Client: How does a small protein grip a surface that mixes greasy and aromatic side chains with charged groups and exposed loop backbone? That is the problem posed by this site on a DUF982 domain-containing protein from Hyphomicrobiales.

The target sequence is: MGRFLPLTIRFARGGTMVVSSIADAKKALGGAWKNKDAPAYLKAARLVEDAANGICRPAIAFAAFKKAAAEQGLLEPSGPSAALSMFDQLWSRDRKGPLR

The starting minibinder, 78 residues long, is: SLMRLRRIARKMRRFAARVSGAAARFLRMVESWLREIDSEERRREIEQTMREFKERFIARLPSEEHKREARRILRELD

A model of the two together, with the target as the first chain:
């Protein structure tokens, strides 16, 4: 699924999204944020777009996204639940046998 | 340490590849997360995720032989 340990974003109007990639972050930035004029939001939006275009390192953009979400209280507390939900989903679609 | 977690994840991925493609794919993502670490908080989150994965994965293995092998590899997480 994604390159990064997943984040769970709870938008201001109650919707949630799991974010584990730059593409996920770009989609999440279009959601219901509390303040789209906040400096951290604007920086995250710029860096995420740059990373999508190969200009900014993905890790830097993802960290800026996480900071922006945390500053607006949109970041659910850390824990393994989002990542383990991904495992459970993979298992339910499981292809038995070697991956090689 | 980070190197310890990477070693454990690699060993478990290789084991998982013999028994479950889903588990192997998940553990390849864990290895990617360990490469993209940006803080001690992220390392702790990944380590906790590996501990909870251990319990879920072992419970799903089809034989006691597989369960014993998985427990041996993952003993260092405890």
């Amino acid at each position: 699924m994604g390159r990064f340990l997943p984040l769970t974003i709870r938008f201001a109007r109650g919707g949630t999204m799991v974010v584990s990639s730059i593409a996920d972050a770009k989609k999440a930035l279009g959601g219901a944020w509390k303040n789209k004029d906040a400096p951290a939001y604007l920086k995250a939006a710029r860096l995420v777009e740059d990373a999508a275009n190969g200009i900014c390192r993905p890790a830097i953009a993802f960290a800026a996204f996480k900071k922006a979400a945390a500053e607006q209280g949109l970041l659910e507390p850390s824990g393994p639940s989002a990542a383990l939900s991904m495992f459970d989903q993979l298992w339910s679609r499981d292809r038995k046998g070697p991956l090689r | 340490s980070l190197m310890r977690l990477r070693r454990i994840a690699r060993k478990m991925r290789r084991f998982a590849a013999r028994v479950s493609g889903a588990a192997a794919r998940f553990l390849r993502m864990v290895e990617s997360w360990l490469r993209e670490i940006d803080s001690e908080e992220r390392r702790r989150e990944i380590e906790q995720t590996m501990r909870e994965f251990k319990e879920r994965f072992i419970a799903r293995l089809p034989s006691e032989e597989h369960k014993r092998e998985a427990r041996r590899i993952l003993r260092e997480l405890d």

Consultant: Nonpolar surfaces gain from being shielded from water, while polar groups need partners if they are buried. Every structure and effect I describe is a computer prediction rather than a measurement. Each round mutates the binder and compares it with the baseline, the best design up to that point.

Client: Up, down or flat: how does A24L/R56F affect binding?

Consultant: Down, by prediction. In the binder's second helix, Ala24 has no steady target contact; in its third, Arg56 rests against the target's Leu84. The variant has no reliable pose, so I can't say where the new side chains go or which is responsible. The baseline stays.

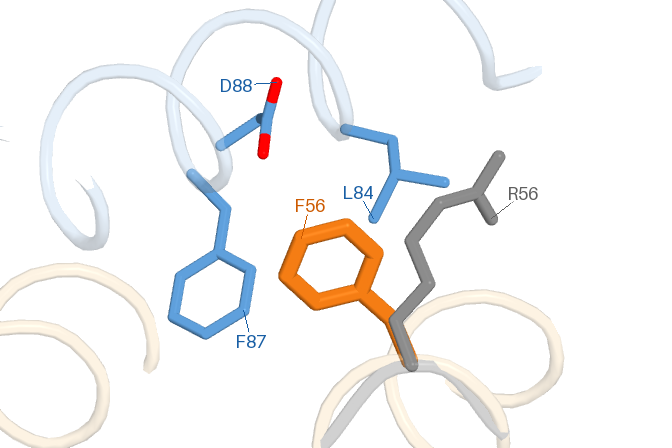
R56F near target Leu84, Phe87 and Asp88, with the old side chain gray, the new one orange and target residues blue. These views use one predicted model apiece and draw its polar contacts as dashes; the text follows the consensus of the predictions, so the two can differ.

Client: Is E41Y/I46W likely to harm binding?

Consultant: Yes, likely harmful, so neither is kept. On the binder's third helix, Glu41 forms a salt bridge with the target's Lys66, and Ile46 touches its Leu5. Tyrosine gives up the charge and tryptophan needs much more room. Either could matter, but the variant's placement is too uncertain to tell.

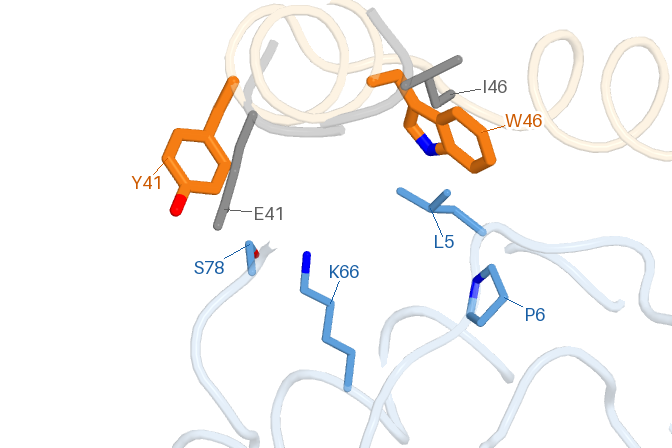
I46W and E41Y laid onto the earlier pose, near target Leu5 and Lys66.

Client: If the baseline acquires F26V/E45L, which way does binding move?

Consultant: Sharply downward, most likely, and the pair is dropped. The binder's Phe26, in the second helix, covers target Ala83 and Phe87, while its Glu45 lies against target Leu5. No dependable pose emerges. Valine lacks the reach of an aromatic ring and may leave a gap, though this round can't separate the mutations.

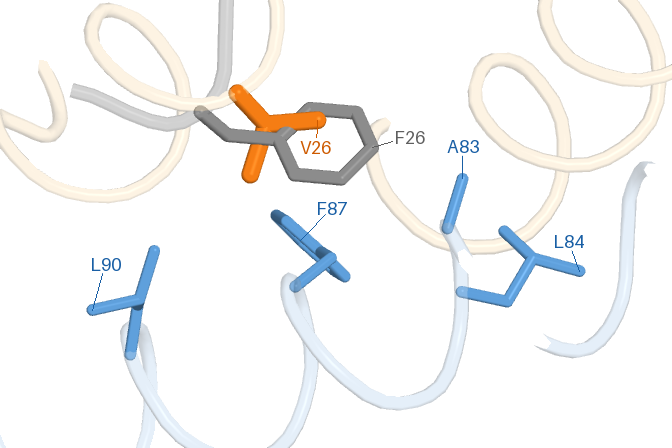
F26V beside target Ala83, Leu84, Phe87 and Leu90.

Client: Is binding impaired by S20K/T49I?

Consultant: Not at all; it's predicted to be greatly enhanced, and this becomes the baseline. In a binder loop, Ser20 touches target Trp91; lysine keeps that contact and reaches Asp94. In the third helix, Thr49 touches target Pro80; isoleucine adds Ala83. Trading a hydroxyl for hydrocarbon plausibly suits that nonpolar patch. The binder's Trp33 also gains contact with target Met86, and trades a backbone hydrogen bond to Phe4 for one to Arg3.

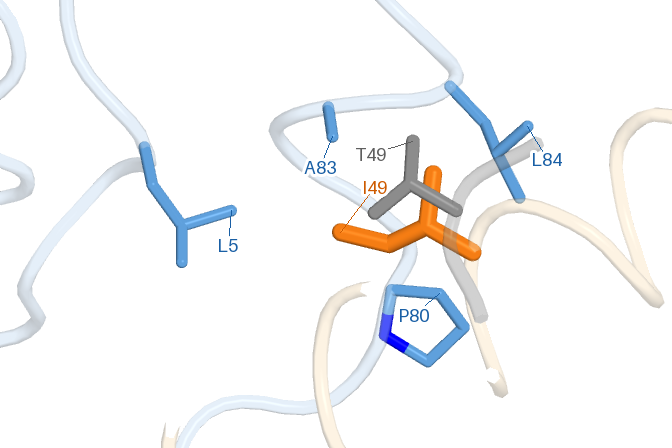
T49I among target Leu5, Pro80, Ala83 and Leu84.

Client: What about E45I/I49G: up, down or flat?

Consultant: Far down, in the prediction, with no settled pose. The binder's Glu45 only grazes target Leu5 and Ser78, so it has little contact to lose. Glycine, however, removes the whole side chain covering target Pro80 and Ala83, and tends to destabilize helices. That makes I49G my suspect. The baseline stands.

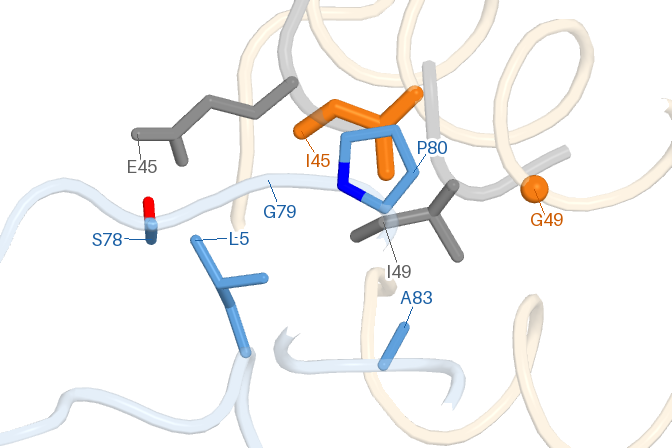
I49G and E45I near target Leu5, Ser78, Pro80 and Ala83.

Client: Would you expect I49Q/R56T to hurt?

Consultant: Yes, likely very harmful, and it isn't adopted. Glutamine offers a polar amide where the binder's Ile49 meets nonpolar surface. Threonine is much shorter than the binder's Arg56, which now lies along target Leu84 and Phe87. Both could weaken packing, but there is no trustworthy pose to confirm it.

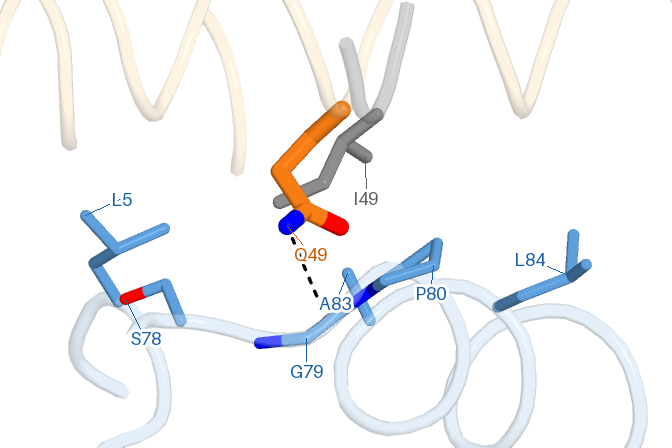
I49Q near target Pro80, Ala83 and Leu84.

Client: Suppose the baseline takes on A24E/Q48R/F57L. Where does binding go?

Consultant: Downward, most likely, so the baseline holds. Binder position 24 still makes no steady contact. Gln48 rests on target Pro80, whereas arginine only brushes Ser78. Leucine keeps the contact that the binder's Phe57 makes with target Trp91, though a smaller, nonaromatic side chain may cover that ring less well. The binder's Trp33 also loses its hydrogen bond to target Arg3.

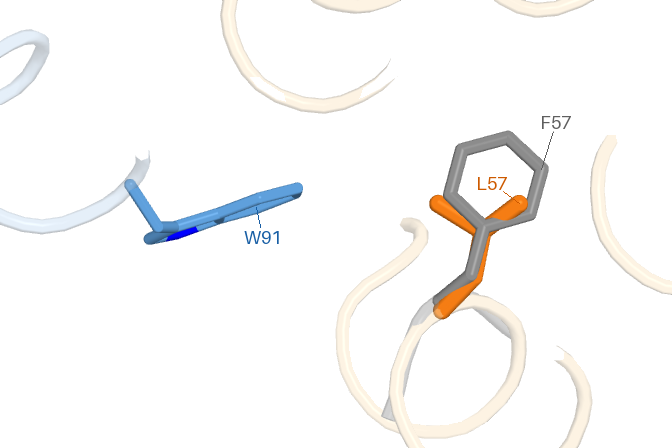
F57L beside target Trp91.

Client: Does K20L/A23I impair binding?

Consultant: Yes, it's predicted to be badly impaired, and both are discarded. Leucine removes the binder's positive charge near target Asp94. The binder's Ala23 sits just at the edge of contact with target Phe87 and Trp91, where branched isoleucine might crowd the helix. Without a credible pose, that remains conjecture.

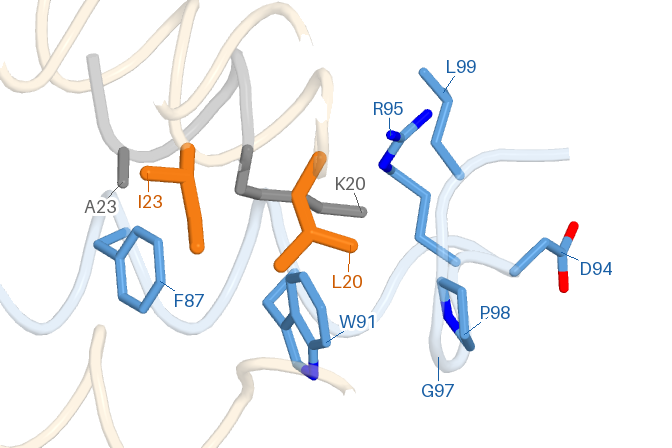
K20L and A23I near target Phe87, Trp91 and Asp94.

Client: Is binding up, down or flat with E45L/Q48R?

Consultant: Up, by prediction, giving a new baseline. Where the binder's Glu45 grazes the target, leucine settles against Leu5, Ser78 and Gly79. Arginine at 48 only skims that loop and Pro80, where glutamine sat more firmly. The contacts point toward leucine, which is easier to bury than a carboxylate. Both mutations appeared earlier in losing combinations, so a loss needn't condemn every mutation in it.

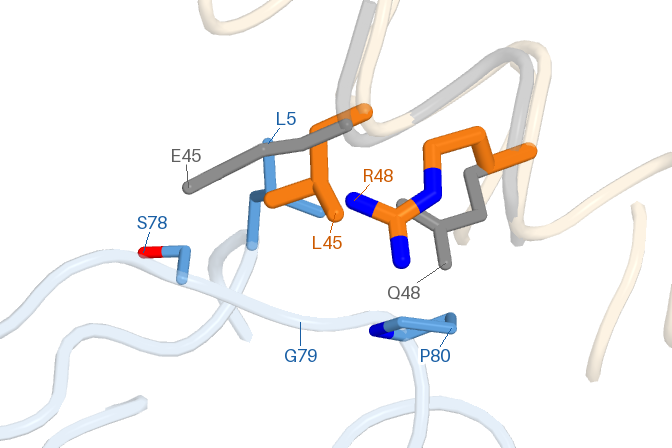
E45L and Q48R along target Leu5, Ser78, Gly79 and Pro80.

Client: Is K20S/R42Q/L45Q likely to be harmful?

Consultant: Yes, likely severely, and the baseline is unchanged. Serine loses the salt bridge that the binder's Lys20 now makes with target Asp94. Glutamine at 42 still touches target Leu5 but lacks arginine's hydrogen bonds to the Leu5 and Pro6 backbone. Glutamine at 45 also keeps Leu5 but lets go of Ser78 and Gly79. Elsewhere, the binder's Asp38 loses its salt bridge to target Lys66, so there are several possible causes.

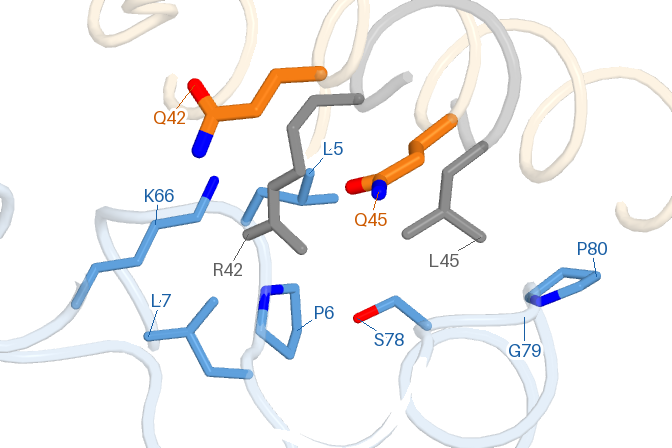
R42Q and L45Q near target Leu5, Pro6, Lys66 and Ser78.

Client: If the baseline gains R42M/A59S/P62E, which direction does binding take?

Consultant: Upward, most likely, and all three carry forward. The binder's Arg42 hydrogen-bonds to target backbone but holds a positive charge near target Lys66. Methionine gives up those bonds and that repulsion while staying against Leu5, perhaps a worthwhile trade. Glutamine also removed the charge, so a nonpolar side chain may matter too. Binder positions 59 and 62 make no steady contact before or after, though they could act through the fold.

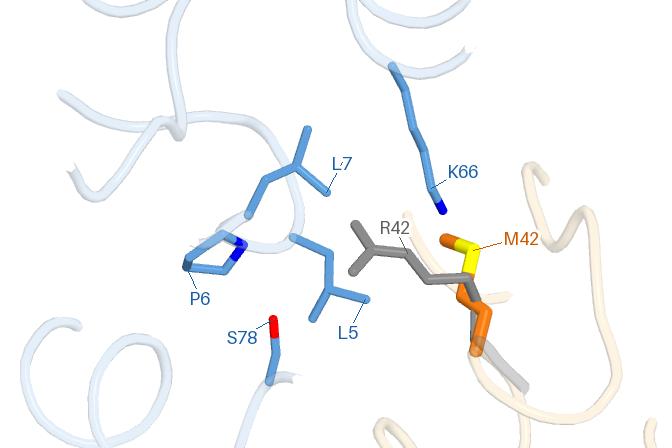
R42M beside target Leu5, Pro6 and Lys66.

Client: Is binding weakened by D38Q/I49Y/E52I?

Consultant: Yes, greatly, according to the prediction, so we pass on it. Glutamine loses the salt bridge from the binder's loop residue Asp38 to target Lys66. Isoleucine at 52 touches target Pro80 and Leu84, as glutamate does. Tyrosine at 49 keeps Pro80 and Ala83 and adds Leu5 and Pro6, yet the binder's Phe26 and Trp33 both lose target Ala83. The larger ring may be wedging its neighbors away.

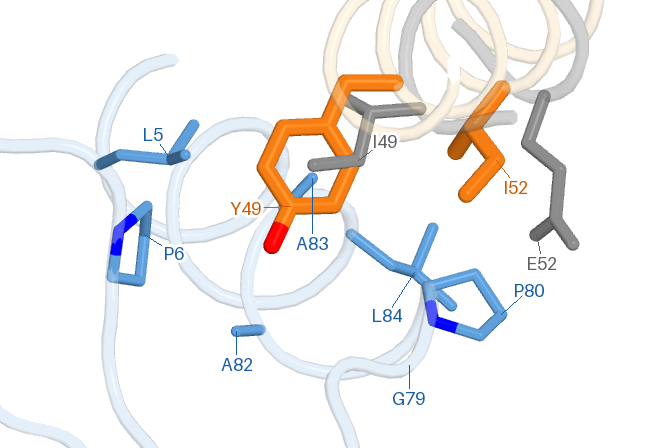
I49Y and E52I near target Leu5, Pro80, Ala83 and Leu84.

Client: Up, down or flat for K20S/E62D?

Consultant: Flat, as predicted, so the baseline remains. Serine at binder position 20 keeps target Trp91 but loses the salt bridge to Asp94, and position 62 stays clear of the target. That bridge therefore looks dispensable here. By inference, T49I supplied much of the gain from S20K/T49I, and the glutamines explain more of the loss from K20S/R42Q/L45Q.

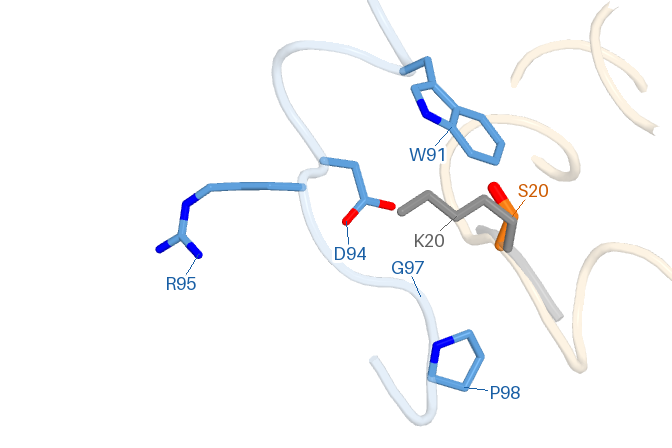
K20S near target Trp91 and Asp94.

Client: Is R25F/I49A likely to damage binding?

Consultant: Yes, likely a great deal, and it is set aside. Phenylalanine can't replace the salt bridge between the binder's Arg25, in the second helix, and target Asp94. Alanine favors helices but offers far less than isoleucine to cover target Pro80 and Ala83. The pose is unresolved, and either change could be responsible.

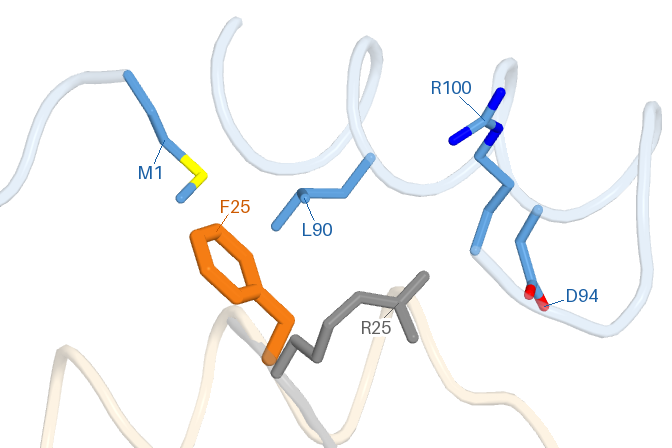
R25F laid onto the earlier pose, near target Met1, Leu90 and Asp94.

Client: Imagine the baseline with K20Y/L45K. Which way does binding shift?

Consultant: Steeply downward, most likely, so neither stays. Tyrosine at binder position 20 keeps target Trp91 and exchanges Asp94 for Arg95 and Lys96. Lysine at 45 hydrogen-bonds to target Ser78 but gives up leucine's packing on Leu5 and the stretch from Ser78 to Pro80. The binder's Phe57 also leaves target Phe87 and Trp91. Since the Lys20 bridge seems expendable, lost nonpolar packing is the likelier explanation.

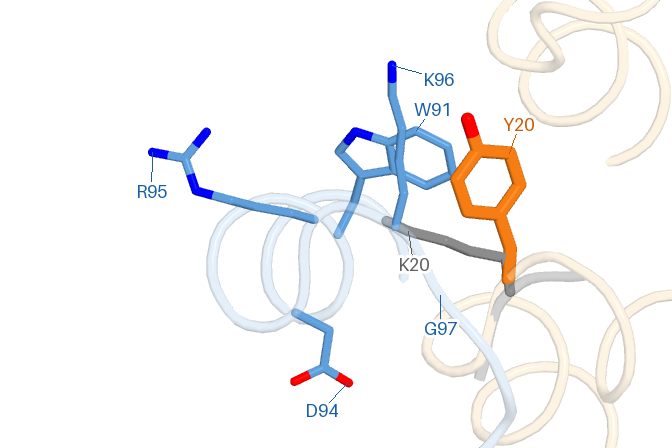
K20Y near target Trp91, Asp94, Arg95 and Lys96.

Client: Does binding suffer with F26H/F53W/R60Q?

Consultant: Yes, heavily, in the prediction, and the baseline stands. The binder's Phe26 and Phe53 both press on target Phe87, while its Arg60 pairs with Asp88 and leans on Trp91. Histidine is more polar, tryptophan is bulkier and glutamine is uncharged. With no convincing pose, I can't divide the loss among them.

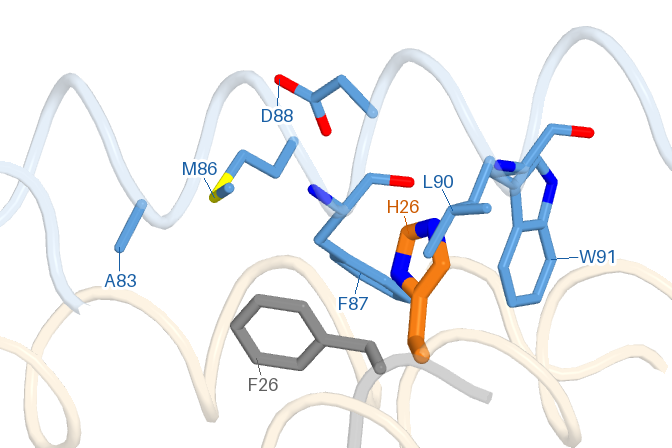
F26H laid onto the earlier pose, near target Ala83, Phe87 and Leu90.

Client: Does R25W/F57V send binding up, down or flat?

Consultant: Down by a large predicted margin, so it isn't kept. Tryptophan at binder position 25 finds target Met1 and Leu90 but forfeits arginine's salt bridge to Asp94. Valine at 57 keeps target Phe87 but no longer reaches Trp91. The new packing apparently doesn't repay those losses.

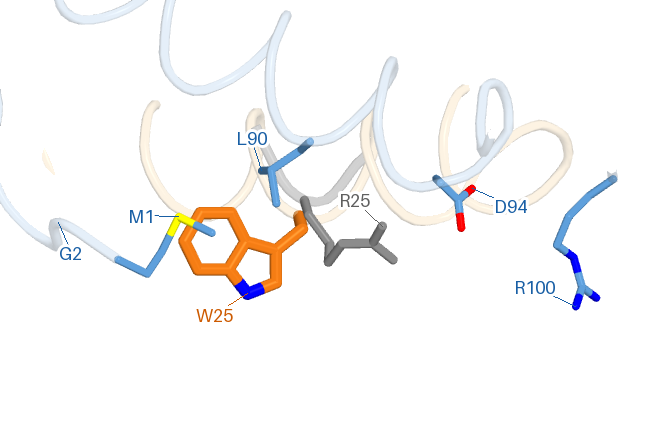
R25W near target Met1, Leu90 and Asp94.

Client: Is D38M/R60V likely to hurt binding?

Consultant: Yes, likely very harmful, and both are rejected. They remove the binder's salt bridges from Asp38 to target Lys66 and from Arg60 to target Asp88, and valine is probably too short to reach Trp91. No firm pose results. Losing charged partners at both ends of the third helix is a plausible cause.

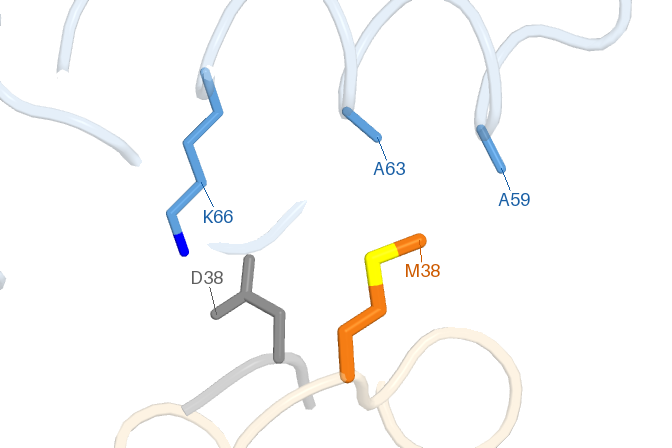
D38M near target Ala59, Ala63 and Lys66.

Client: Which design comes out best overall?

Consultant: The one carrying S20K/R42M/E45L/Q48R/T49I/A59S/P62E. It is predicted to bind far better than the start, with a confidently modelled interface.

Its sequence is: SLMRLRRIARKMRRFAARVKGAAARFLRMVESWLREIDSEEMRRLIERIMREFKERFISRLESEEHKREARRILRELD

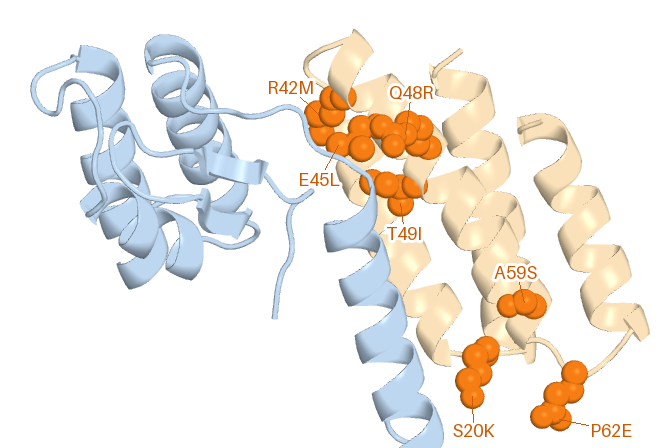
The final complex, with the target pale blue, the binder pale orange and side chains that differ from the start as orange spheres.

Client: So what does this target want from a binder?

Consultant: The predictions favor well-fitted nonpolar side chains with complementary charges around them, though mutations came in groups and individual credit is inferred. On the binder's third helix, that means isoleucine at 49 over target Pro80 and Ala83, leucine at 45 along Leu5 and the Ser78 loop, and methionine at 42 beside Leu5. The binder's Phe26, Phe53 and Phe57 surround target Phe87, with Phe57 also covering Trp91. Its Trp33, never mutated, spans target Phe4, Leu5, Ala83 and Met86.

Around that core, the predictions favor keeping the binder's Asp38 opposite target Lys66, Arg25 opposite Asp94, and Arg56 and Arg60 opposite Asp88. The binder's Lys20 appears optional. They disfavor tiny, polar or oversized residues at binder position 49, polar or charged ones at 45, smaller replacements for the phenylalanines, and trading those salt bridges for extra hydrophobic surface.